# Designing against a phosphodiesterase: worked problems at a helical site

An arginine sits in a target helix among mostly greasy neighbours, and a second arginine waits in a nearby loop. A binder here has to suit both characters, oily and positively charged. The target is a phosphodiesterase from Candidatus Dojkabacteria, and the binder is a small protein of 93 residues. Every verdict on binding below is a model's estimate of the interface, and the structures are computed too; nothing has been measured.

Target sequence: MKTLVIADLHLRNAFDQRLFDFLKNLISDAQQVIINGDLIEGDLAYWQDIFSGKWSKLWELFSKKKSIYILGNHDSDIEIDELKKLNIFSEIGTSYNFIHQDMKVHVEHGHRFTNESPLRSLPRSLLKPVAYVNRIKDSILDQIWPYKGKNKIDYKQLKNAEIETNPEADIFILSHTHQPYADEDEKIYNTGSIRFGFASWITIEDGKVKIHKAKY

Starting binder sequence: MKYDSFVFTFKDKARGYRAMLLATRVKEEAGRAVFEATPIGRSRRRKSETITLPADASAGDLLRKLRELYGDDVKAWVPSEDGEFFRVDLDDQ

Computed backbone of the complex, before any changes:
Amino acid sequence: MKTLVIADLHLRNAFDQRLFDFLKNLISDAQQVIINGDLIEGDLAYWQDIFSGKWSKLWELFSKKKSIYILGNHDSDIEIDELKKLNIFSEIGTSYNFIHQDMKVHVEHGHRFTNESPLRSLPRSLLKPVAYVNRIKDSILDQIWPYKGKNKIDYKQLKNAEIETNPEADIFILSHTHQPYADEDEKIYNTGSIRFGFASWITIEDGKVKIHKAKY
Amino acid sequence: MKYDSFVFTFKDKARGYRAMLLATRVKEEAGRAVFEATPIGRSRRRKSETITLPADASAGDLLRKLRELYGDDVKAWVPSEDGEFFRVDLDDQ
Repeated sequence: MKTLVIADLHLRNAFDQRLFDFLKNLISDAQQVIINGDLIEGDLAYWQDIFSGKWSKLWELFSKKKSIYILGNHDSDIEIDELKKLNIFSEIGTSYNFIHQDMKVHVEHGHRFTNESPLRSLPRSLLKPVAYVNRIKDSILDQIWPYKGKNKIDYKQLKNAEIETNPEADIFILSHTHQPYADEDEKIYNTGSIRFGFASWITIEDGKVKIHKAKY
Repeated sequence: MKYDSFVFTFKDKARGYRAMLLATRVKEEAGRAVFEATPIGRSRRRKSETITLPADASAGDLLRKLRELYGDDVKAWVPSEDGEFFRVDLDDQ
């Protein structure tokens, strides 16, 4: 069984054909798909509009696979019971655990290990303009320094916290920082992100966790 | 100029850093497009600036104008239909 783990797409209402074609290729090759948070950019769009809007072909792809949607910090406004009515995802939650060839895999977005931006206390009408400018800045910075991401994580401290709450897990897969990361000795991985023409993702197949990078 | 916004960077030799500005169309009159360019990202108290272009300017024309104004090391980006920004080359429309 091939598991695809993707995250931090930060979709908006506008459809992106190039991104869709890239995602279609990845999704079609997998049996299980885990979307590890920040699928949508909730600071810039209402989740109801995105899921009922121009991305229907992507939802159709997810619905044809065993697709697990793990919520990130930009997906926090999603009403899970209402989203379940759309029959897109097999499971929706804040983490996911599964077994791959006797290895226990724990997947979560990882935003609980970072400080929340003080901007999140702003009224939505003030937050959207700031989020828009920040997205533009992030796009330019990612083009200058691909895969650098936003924040560094102390992975030693993070693993200790993960073991405390998930003591049976053998493998930890995180996202949120937009920086792809792999530590084969500690079995901690980060998907990075897929946006602005730069993609990174994880596959789990044949007893191996692999991190990938591509331009699209 | 068909774009309503663009981003550019340049070496600000007077201030000793690489500036990044977001320009947004504020009006169009008499065949001219007028943009207000505002610093984003790291700033050393740089103020907003006005940039004027022919209304029919291409993206390549934009890059040439920015290099005239801000130096040859200017890099520029314009939005696609989905609002994502991509790099401008001198032969772009």

The helical arginine is Arg135 of the target, and its loop partner is Arg12. Around them lie target residues Tyr132, Val133, Ile136, Lys137, Ile140, Leu141, Gln143 and Ile144.

In the starting model, the binder's Val7, Met20 and Trp77 rest against target Ile140, Leu22 and Phe85 against Ile136, and Ile40 against Val133. Binder Glu84 forms a salt bridge with Arg12 and Arg135. Each candidate below changes the best design so far.

## Gly41 to Tyr

Problem: Gly41 lies in a binder loop and has no side chain. What does a large aromatic ring do there?

Solution: Predicted binding is reduced, and the best design so far stays as it was. Gly41 makes only slight contact with target Lys137. With Tyr41 the model finds no placement it trusts, so there are no new contacts to read. A bulky ring may simply be hard to fit here in this version of the binder.

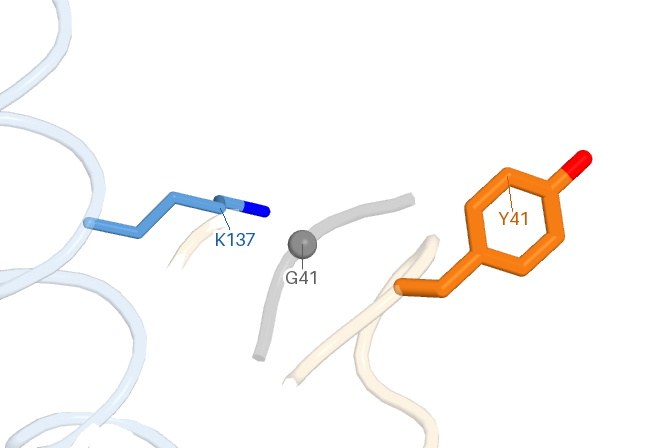
Gly41 to Tyr laid onto the earlier design's pose, with the old side chain gray, the new one orange and target Lys137 blue. The close-ups each come from a single predicted structure, whose polar contacts are dashed; some don't hold up in repeat predictions, and the text doesn't count them.

## Phe85 to Glu

Problem: Phe85 sits on strand 6 of the binder. Can a negatively charged side chain take the place of its ring?

Solution: The candidate comes out behind in the prediction and is not kept. Phe85 lies against target Ile136, while its backbone hydrogen-bonds to Gln143. The model cannot place the Glu85 version reliably. A likely reason is that a charged group is a poor partner for greasy isoleucine.

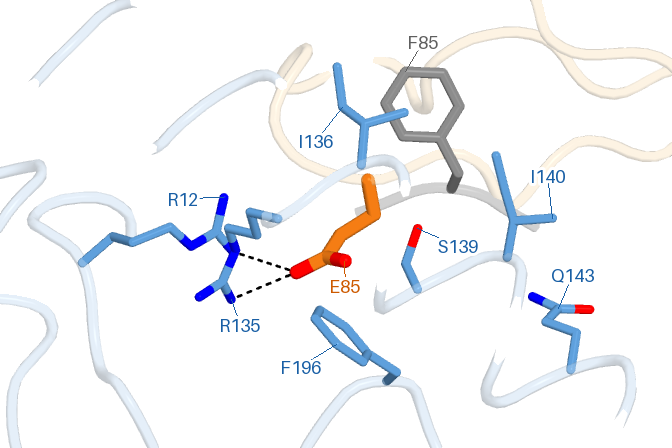
Phe85 to Glu, shown with target residues including Arg135, Ile136, Ile140 and Gln143.

## Phe86 to Lys

Problem: The next residue on strand 6, Phe86, is also aromatic. What follows from swapping it for a long, positively charged lysine?

Solution: Predicted affinity is higher, and Lys86 is carried forward. The contacts do not explain why: residue 86 grazes target Gln143 both before and after, and the backbone hydrogen bond from binder Asp82 to Arg12 is lost in this model.

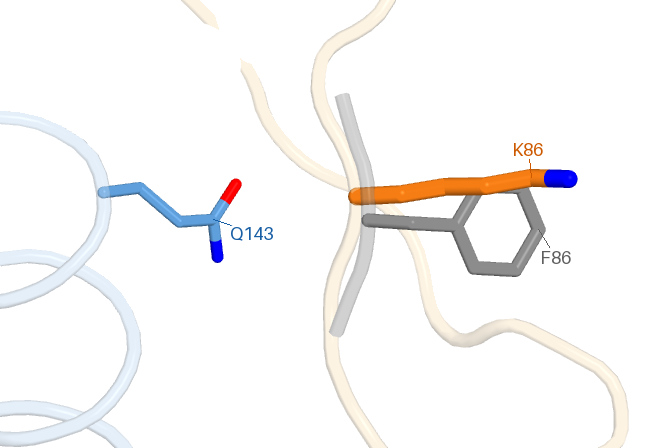
Phe86 to Lys, shown with target Gln143.

## Pro79 to Gln

Problem: Pro79 is on strand 5 of the binder. Does a polar, flexible glutamine serve better than a rigid proline?

Solution: The predicted effect is positive, and Gln79 joins the best design so far. Pro79 has no steady contact with the target, whereas Gln79 hydrogen-bonds to Tyr132. There is a price: binder Glu84 keeps Arg12 but loses its salt bridge with Arg135 and its contact with Phe196, and now sits near the like-charged Asp16. The new polar contact perhaps outweighs these losses.

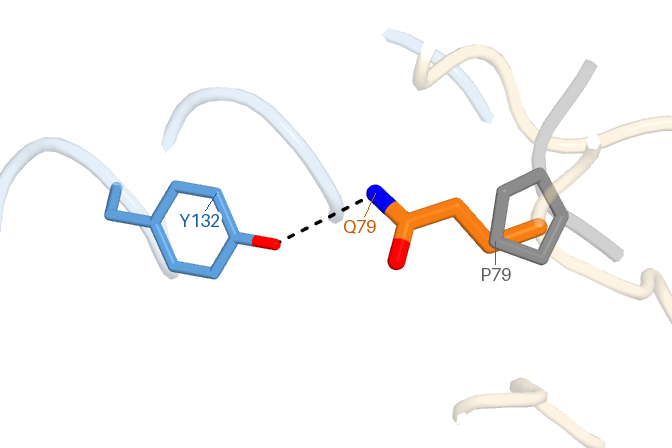
Pro79 to Gln, shown with target Tyr132.

## Ser5 to Gln, Gly41 to Tyr, Glu84 to Val, Asp89 to Thr

Problem: Four swaps arrive together: Ser5 on strand 1, Gly41 and Asp89 in loops, and Glu84 on strand 6. What is their joint effect?

Solution: By the model, this candidate is more likely to bind, and all four swaps are kept. Gln5 gains a hydrogen bond to target Tyr132, and Tyr41 now rests on Lys137 and Leu141. Binder Met20 also reaches Leu141. Val84 gives up the salt bridge with Arg12, but also the like-charge proximity to Asp16. Residue 89 has no steady contact either way. The added contacts plausibly help, yet no single swap can be credited; Tyr41 alone fell behind in the starting design.

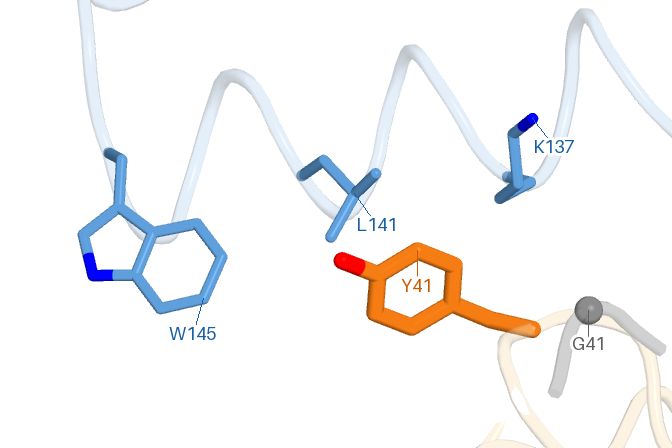
Gly41 to Tyr, shown with target Lys137, Leu141 and Trp145.

## Met20 to Gly, Leu22 to Gly, Phe85 to Leu, Arg87 to Asn

Problem: Met20 and Leu22 on strand 2 both become glycine, while on strand 6 Phe85 becomes leucine and Arg87 becomes asparagine. How does the interface respond?

Solution: Predicted binding is greatly reduced, and the swaps are dropped. Met20 touches target Lys137, Ile140 and Leu141; Leu22 touches Ile136; Phe85 touches Ile136 and Ile140; Arg87 only brushes Gln143. The model gives the variant no reliable placement. Stripping two greasy side chains from strand 2 probably costs much, though the four swaps are not separated.

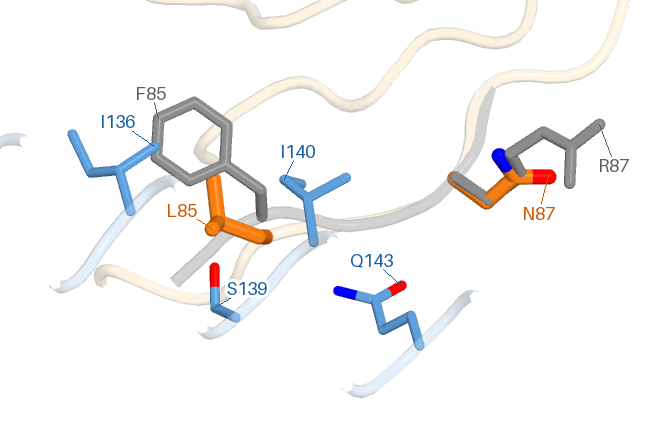
Phe85 to Leu and Arg87 to Asn laid onto the earlier design's pose, with target Ile136, Ser139, Ile140 and Gln143.

## Val7 to Ile, Leu22 to Ala, Arg87 to Ser

Problem: Here Val7 on strand 1 grows slightly, Leu22 on strand 2 shrinks, and Arg87 on strand 6 loses its charge. Does the design tolerate all three?

Solution: It falls far behind in the prediction, and the best design so far stands. Val7 meets target Ile140 and Leu22 meets Ile136, but the variant has no dependable pose. Alanine offers less greasy surface than leucine, which may contribute; the three effects cannot be untangled.

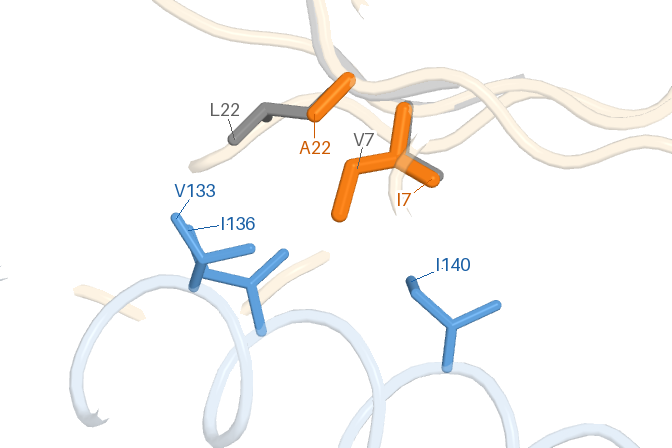
Val7 to Ile and Leu22 to Ala laid onto the earlier design's pose, with target Val133, Ile136 and Ile140.

## Arg87 to Ala

Problem: What happens when Arg87 on strand 6 is cut back to alanine by itself?

Solution: Predicted affinity is essentially unchanged, and the swap is not adopted. Both arginine and alanine have only marginal contact with target Gln143. The long charged side chain seems to contribute little at this position.

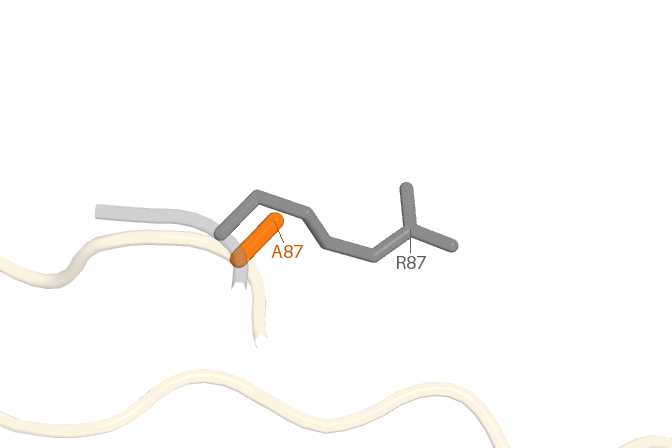
Arg87 to Ala, with no target residue close enough to be drawn.

## Ser80 to Thr

Problem: Ser80 on strand 5 gains one methyl group as threonine. Does that matter?

Solution: The prediction barely moves, and the best design so far keeps Ser80. Neither side chain has a steady contact with the target, which fits a neutral result for so small a swap.

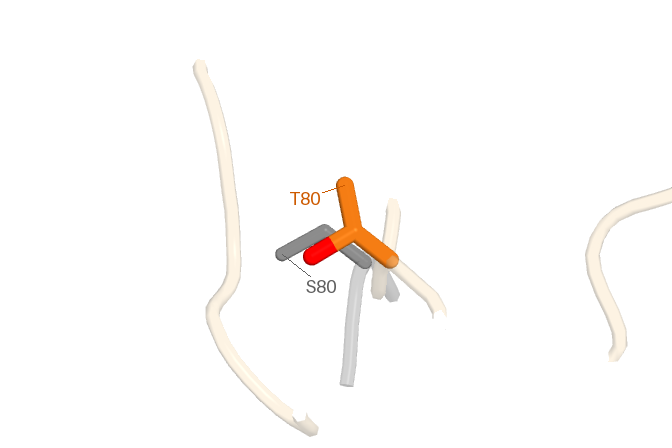
Ser80 to Thr, with no target residue close enough to be drawn.

## Val7 to Tyr, Asp82 to Glu, Arg87 to Tyr

Problem: Val7 on strand 1 and Arg87 on strand 6 both become tyrosine, and Asp82 in a loop becomes the longer glutamate. Is there room for them?

Solution: By the model, this candidate is much less likely to bind, and it is set aside. Val7 lies against target Ile140, and the backbone of Asp82 hydrogen-bonds to Arg12; neither contact can be followed, because the variant has no trustworthy pose. Tyrosine is far larger than valine and may crowd Ile140, but the swaps came as a group.

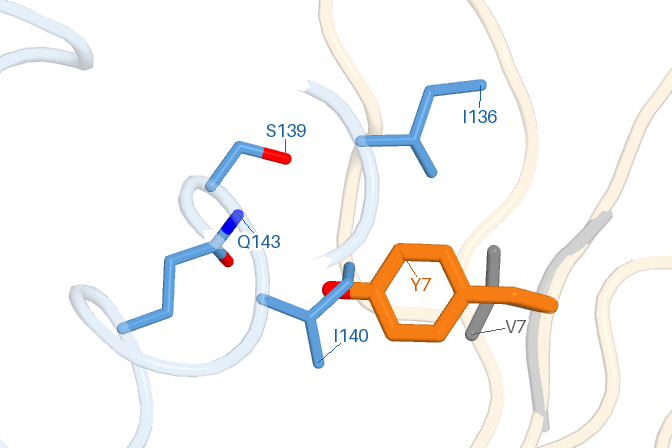
Val7 to Tyr laid onto the earlier design's pose, with target Ile136, Ser139, Ile140 and Gln143.

## Gln5 to Val, Val7 to Ile, Leu22 to Phe, Tyr41 to Gln

Problem: Gln5 and Val7 on strand 1, Leu22 on strand 2 and Tyr41 in a loop all change. Gln5 turns greasy and Tyr41 turns polar without a ring. What is the result?

Solution: The predicted effect is strongly negative, and none of the four is kept. At stake are Gln5's hydrogen bond to target Tyr132 and the contacts of Val7 with Ile140, Leu22 with Ile136, and Tyr41 with Lys137 and Leu141. The model offers no confident replacement for them. Valine's side chain cannot hydrogen-bond as glutamine's can, one possible factor among several.

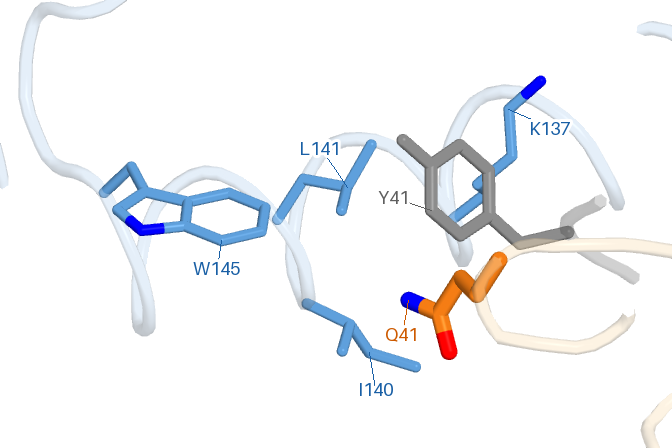
Tyr41 to Gln, shown with target Lys137, Ile140, Leu141 and Trp145.

## Met20 to His, Tyr41 to Phe, Phe85 to Tyr

Problem: Met20 on strand 2 becomes histidine, while Tyr41 in the loop loses a hydroxyl and Phe85 on strand 6 gains one. Do these swaps keep the interface?

Solution: Predicted affinity is far lower, and the best design so far is retained. All three positions touch the target helix, Met20 at Lys137, Ile140 and Leu141, but the variant's placement is uncertain. Histidine is more polar than methionine and may suit the greasy residues less well; the grouping leaves that open.

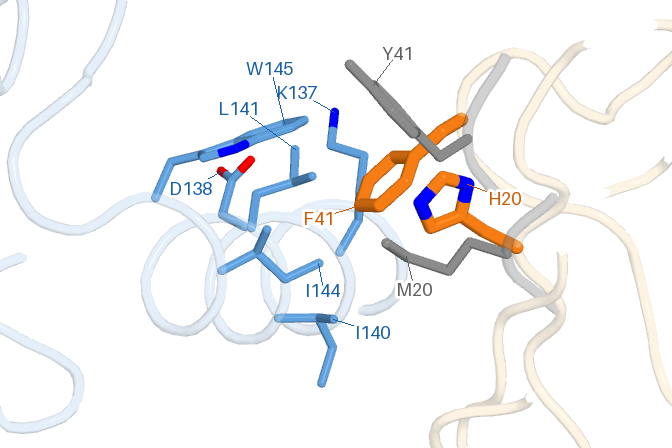
Tyr41 to Phe and Met20 to His laid onto the earlier design's pose, with target residues including Lys137, Ile140, Leu141 and Trp145.

## Ile40 to Trp

Problem: Ile40, in a loop, already has a greasy side chain. Does the largest aromatic one improve on it?

Solution: Far from it: the candidate drops well behind in the prediction and is rejected. Ile40 rests on target Val133 and Lys137. Trp40 is modelled in a different pose, against Leu71, Thr94 and His111, with its side chain hydrogen-bonded to the backbone of Leu71 and its own backbone to His111. Tryptophan is probably too large for the original spot.

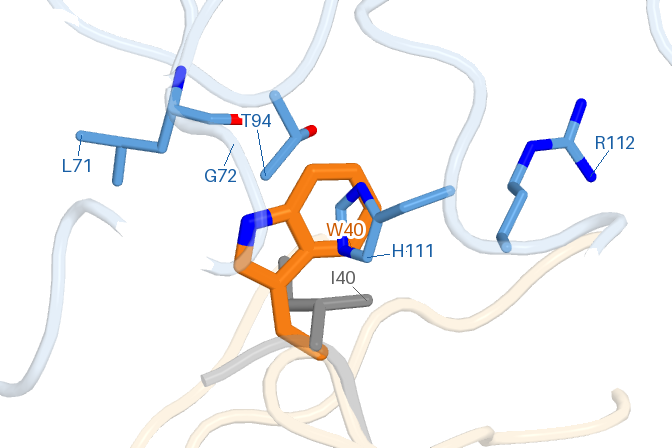
Ile40 to Trp, with the old binder laid onto the new pose and target Leu71, Gly72, Thr94, His111 and Arg112 drawn.

## Val7 to Phe, Met20 to Ile, Ile40 to Glu, Tyr41 to His

Problem: Val7 on strand 1, Met20 on strand 2, and the loop neighbours Ile40 and Tyr41 are swapped at once. Can this mixture of larger, branched, charged and polar side chains hold the site?

Solution: Predicted binding is much reduced, and nothing is carried forward. These residues together cover target Val133, Lys137, Ile140 and Leu141, and the model has no firm pose for the variant. Putting a charge where Ile40 meets Val133 is a plausible weakness, but not an isolated one.

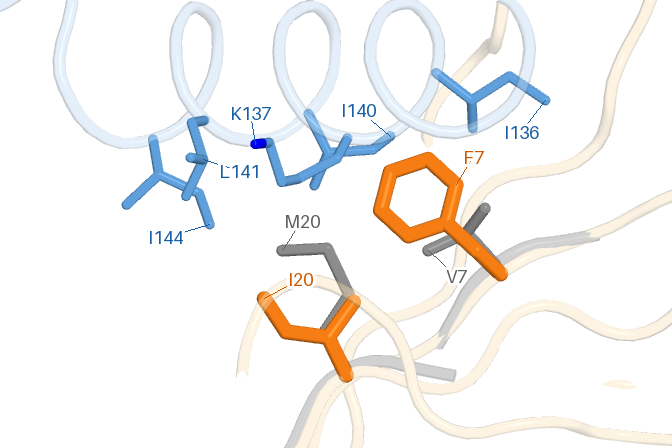
Met20 to Ile and Val7 to Phe laid onto the earlier design's pose, with target Ile136, Lys137, Ile140, Leu141 and Ile144.

## Gln5 to Asn, Ile40 to Trp, Asp82 to Glu

Problem: Trp40 returns in the loop, now with a shorter Asn5 on strand 1 and a longer Glu82 in another loop. Does this company change its fate?

Solution: No; the model again ranks the candidate far behind, and the best design so far remains. The pose shifts once more, with Trp40 against target Leu71, Thr94, His111 and Arg112. Asn5 has no steady contact, and Glu82 merely grazes Asn97. The bulk of tryptophan is again the likely problem, since alone it gave a similar shift.

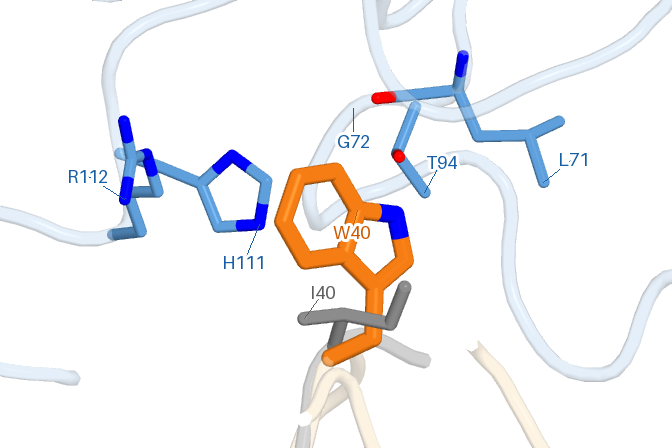
Ile40 to Trp, with the old binder laid onto the new pose and target Leu71, Gly72, Thr94, His111 and Arg112 drawn.

## Ser80 to Thr, Asp82 to Asn, Gly83 to Asp

Problem: Thr80 on strand 5 is joined by two loop swaps: Asp82 loses its charge and Gly83 gains one. What does moving the negative charge along by one residue do?

Solution: This candidate comes out ahead in the prediction, and all three swaps are kept. Asp83 forms a salt bridge with target Arg12 and Arg135, where Gly83 only skimmed Arg12. Asn82 trades a backbone hydrogen bond to Arg12 for light contact with Arg12, Ala14 and Tyr132, and Gln79 again hydrogen-bonds to Tyr132. Opposite charges offer a natural explanation. Thr80 alone made no difference earlier, but Asn82 and Asp83 are not separated.

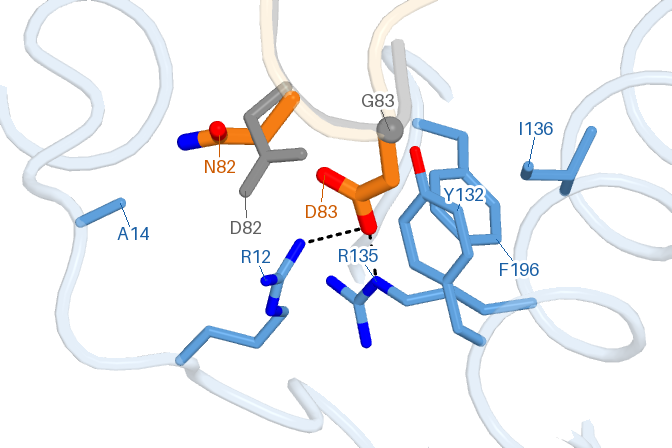
Gly83 to Asp and Asp82 to Asn, shown with target residues including Arg12, Ala14, Tyr132 and Arg135.

## Phe85 to Tyr

Problem: What does a single added hydroxyl do to Phe85 on strand 6?

Solution: Predicted binding is unchanged, and Phe85 stays. Tyr85 keeps the contacts with target Ile136 and Ile140 and the backbone hydrogen bond to Gln143. Elsewhere the Gln79 bond to Tyr132 disappears, and Asp83 loses some contact with Arg12. Keeping the aromatic ring probably matters more than the hydroxyl.

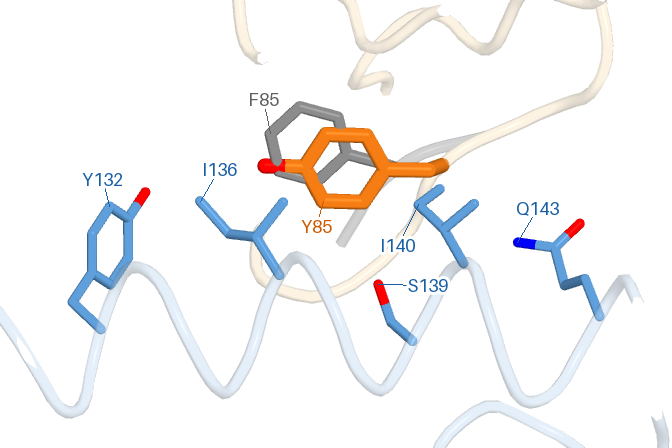
Phe85 to Tyr, shown with target Tyr132, Ile136, Ser139, Ile140 and Gln143.

## The overall best

The overall best is the design carrying Gln5, Tyr41, Gln79, Thr80, Asn82, Asp83, Val84, Lys86 and Thr89. It ranks far ahead of the starting design in the prediction, and its modelled interface is a confident one.

Final binder sequence: MKYDQFVFTFKDKARGYRAMLLATRVKEEAGRAVFEATPIYRSRRRKSETITLPADASAGDLLRKLRELYGDDVKAWVQTENDVFKRVTLDDQ

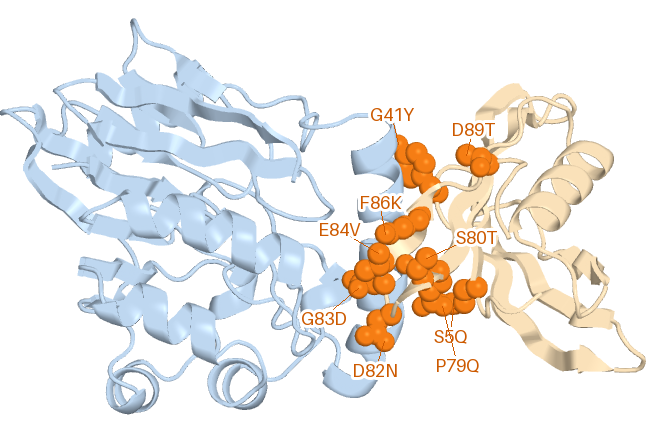
The whole final complex, with the target pale blue, the binder pale orange and the side chains that differ from the start as orange spheres.

## What this target wants from a binder

The predictions favor a greasy core against the target helix. Binder Val7, Met20, Leu22, Trp77 and Phe85 cover Ile136, Ile140, Leu141 and Ile144. At Phe85 an aromatic ring is the safe choice: tyrosine is neutral, glutamate is worse. Every group that altered Val7, Met20 or Leu22 fell far behind, which argues for leaving them alone, though none was tested singly.

At position 40, isoleucine suits Val133 and Lys137, while tryptophan is best avoided, having shifted the pose both times. Tyr41 belongs to the best design, but its value depends on context or companions, since it did worse alone at the start.

Around the greasy core, polar and charged partners have their place. Gln5 and Gln79 can hydrogen-bond to Tyr132, though the bond from Gln79 comes and goes between models. An acid facing Arg12 and Arg135 looks worthwhile, with Asp83 in that role in the final design; its separate share of the gain is unknown. Positions 80 and 87 appear forgiving of the small single swaps tried there, and the benefit of Lys86 remains unexplained.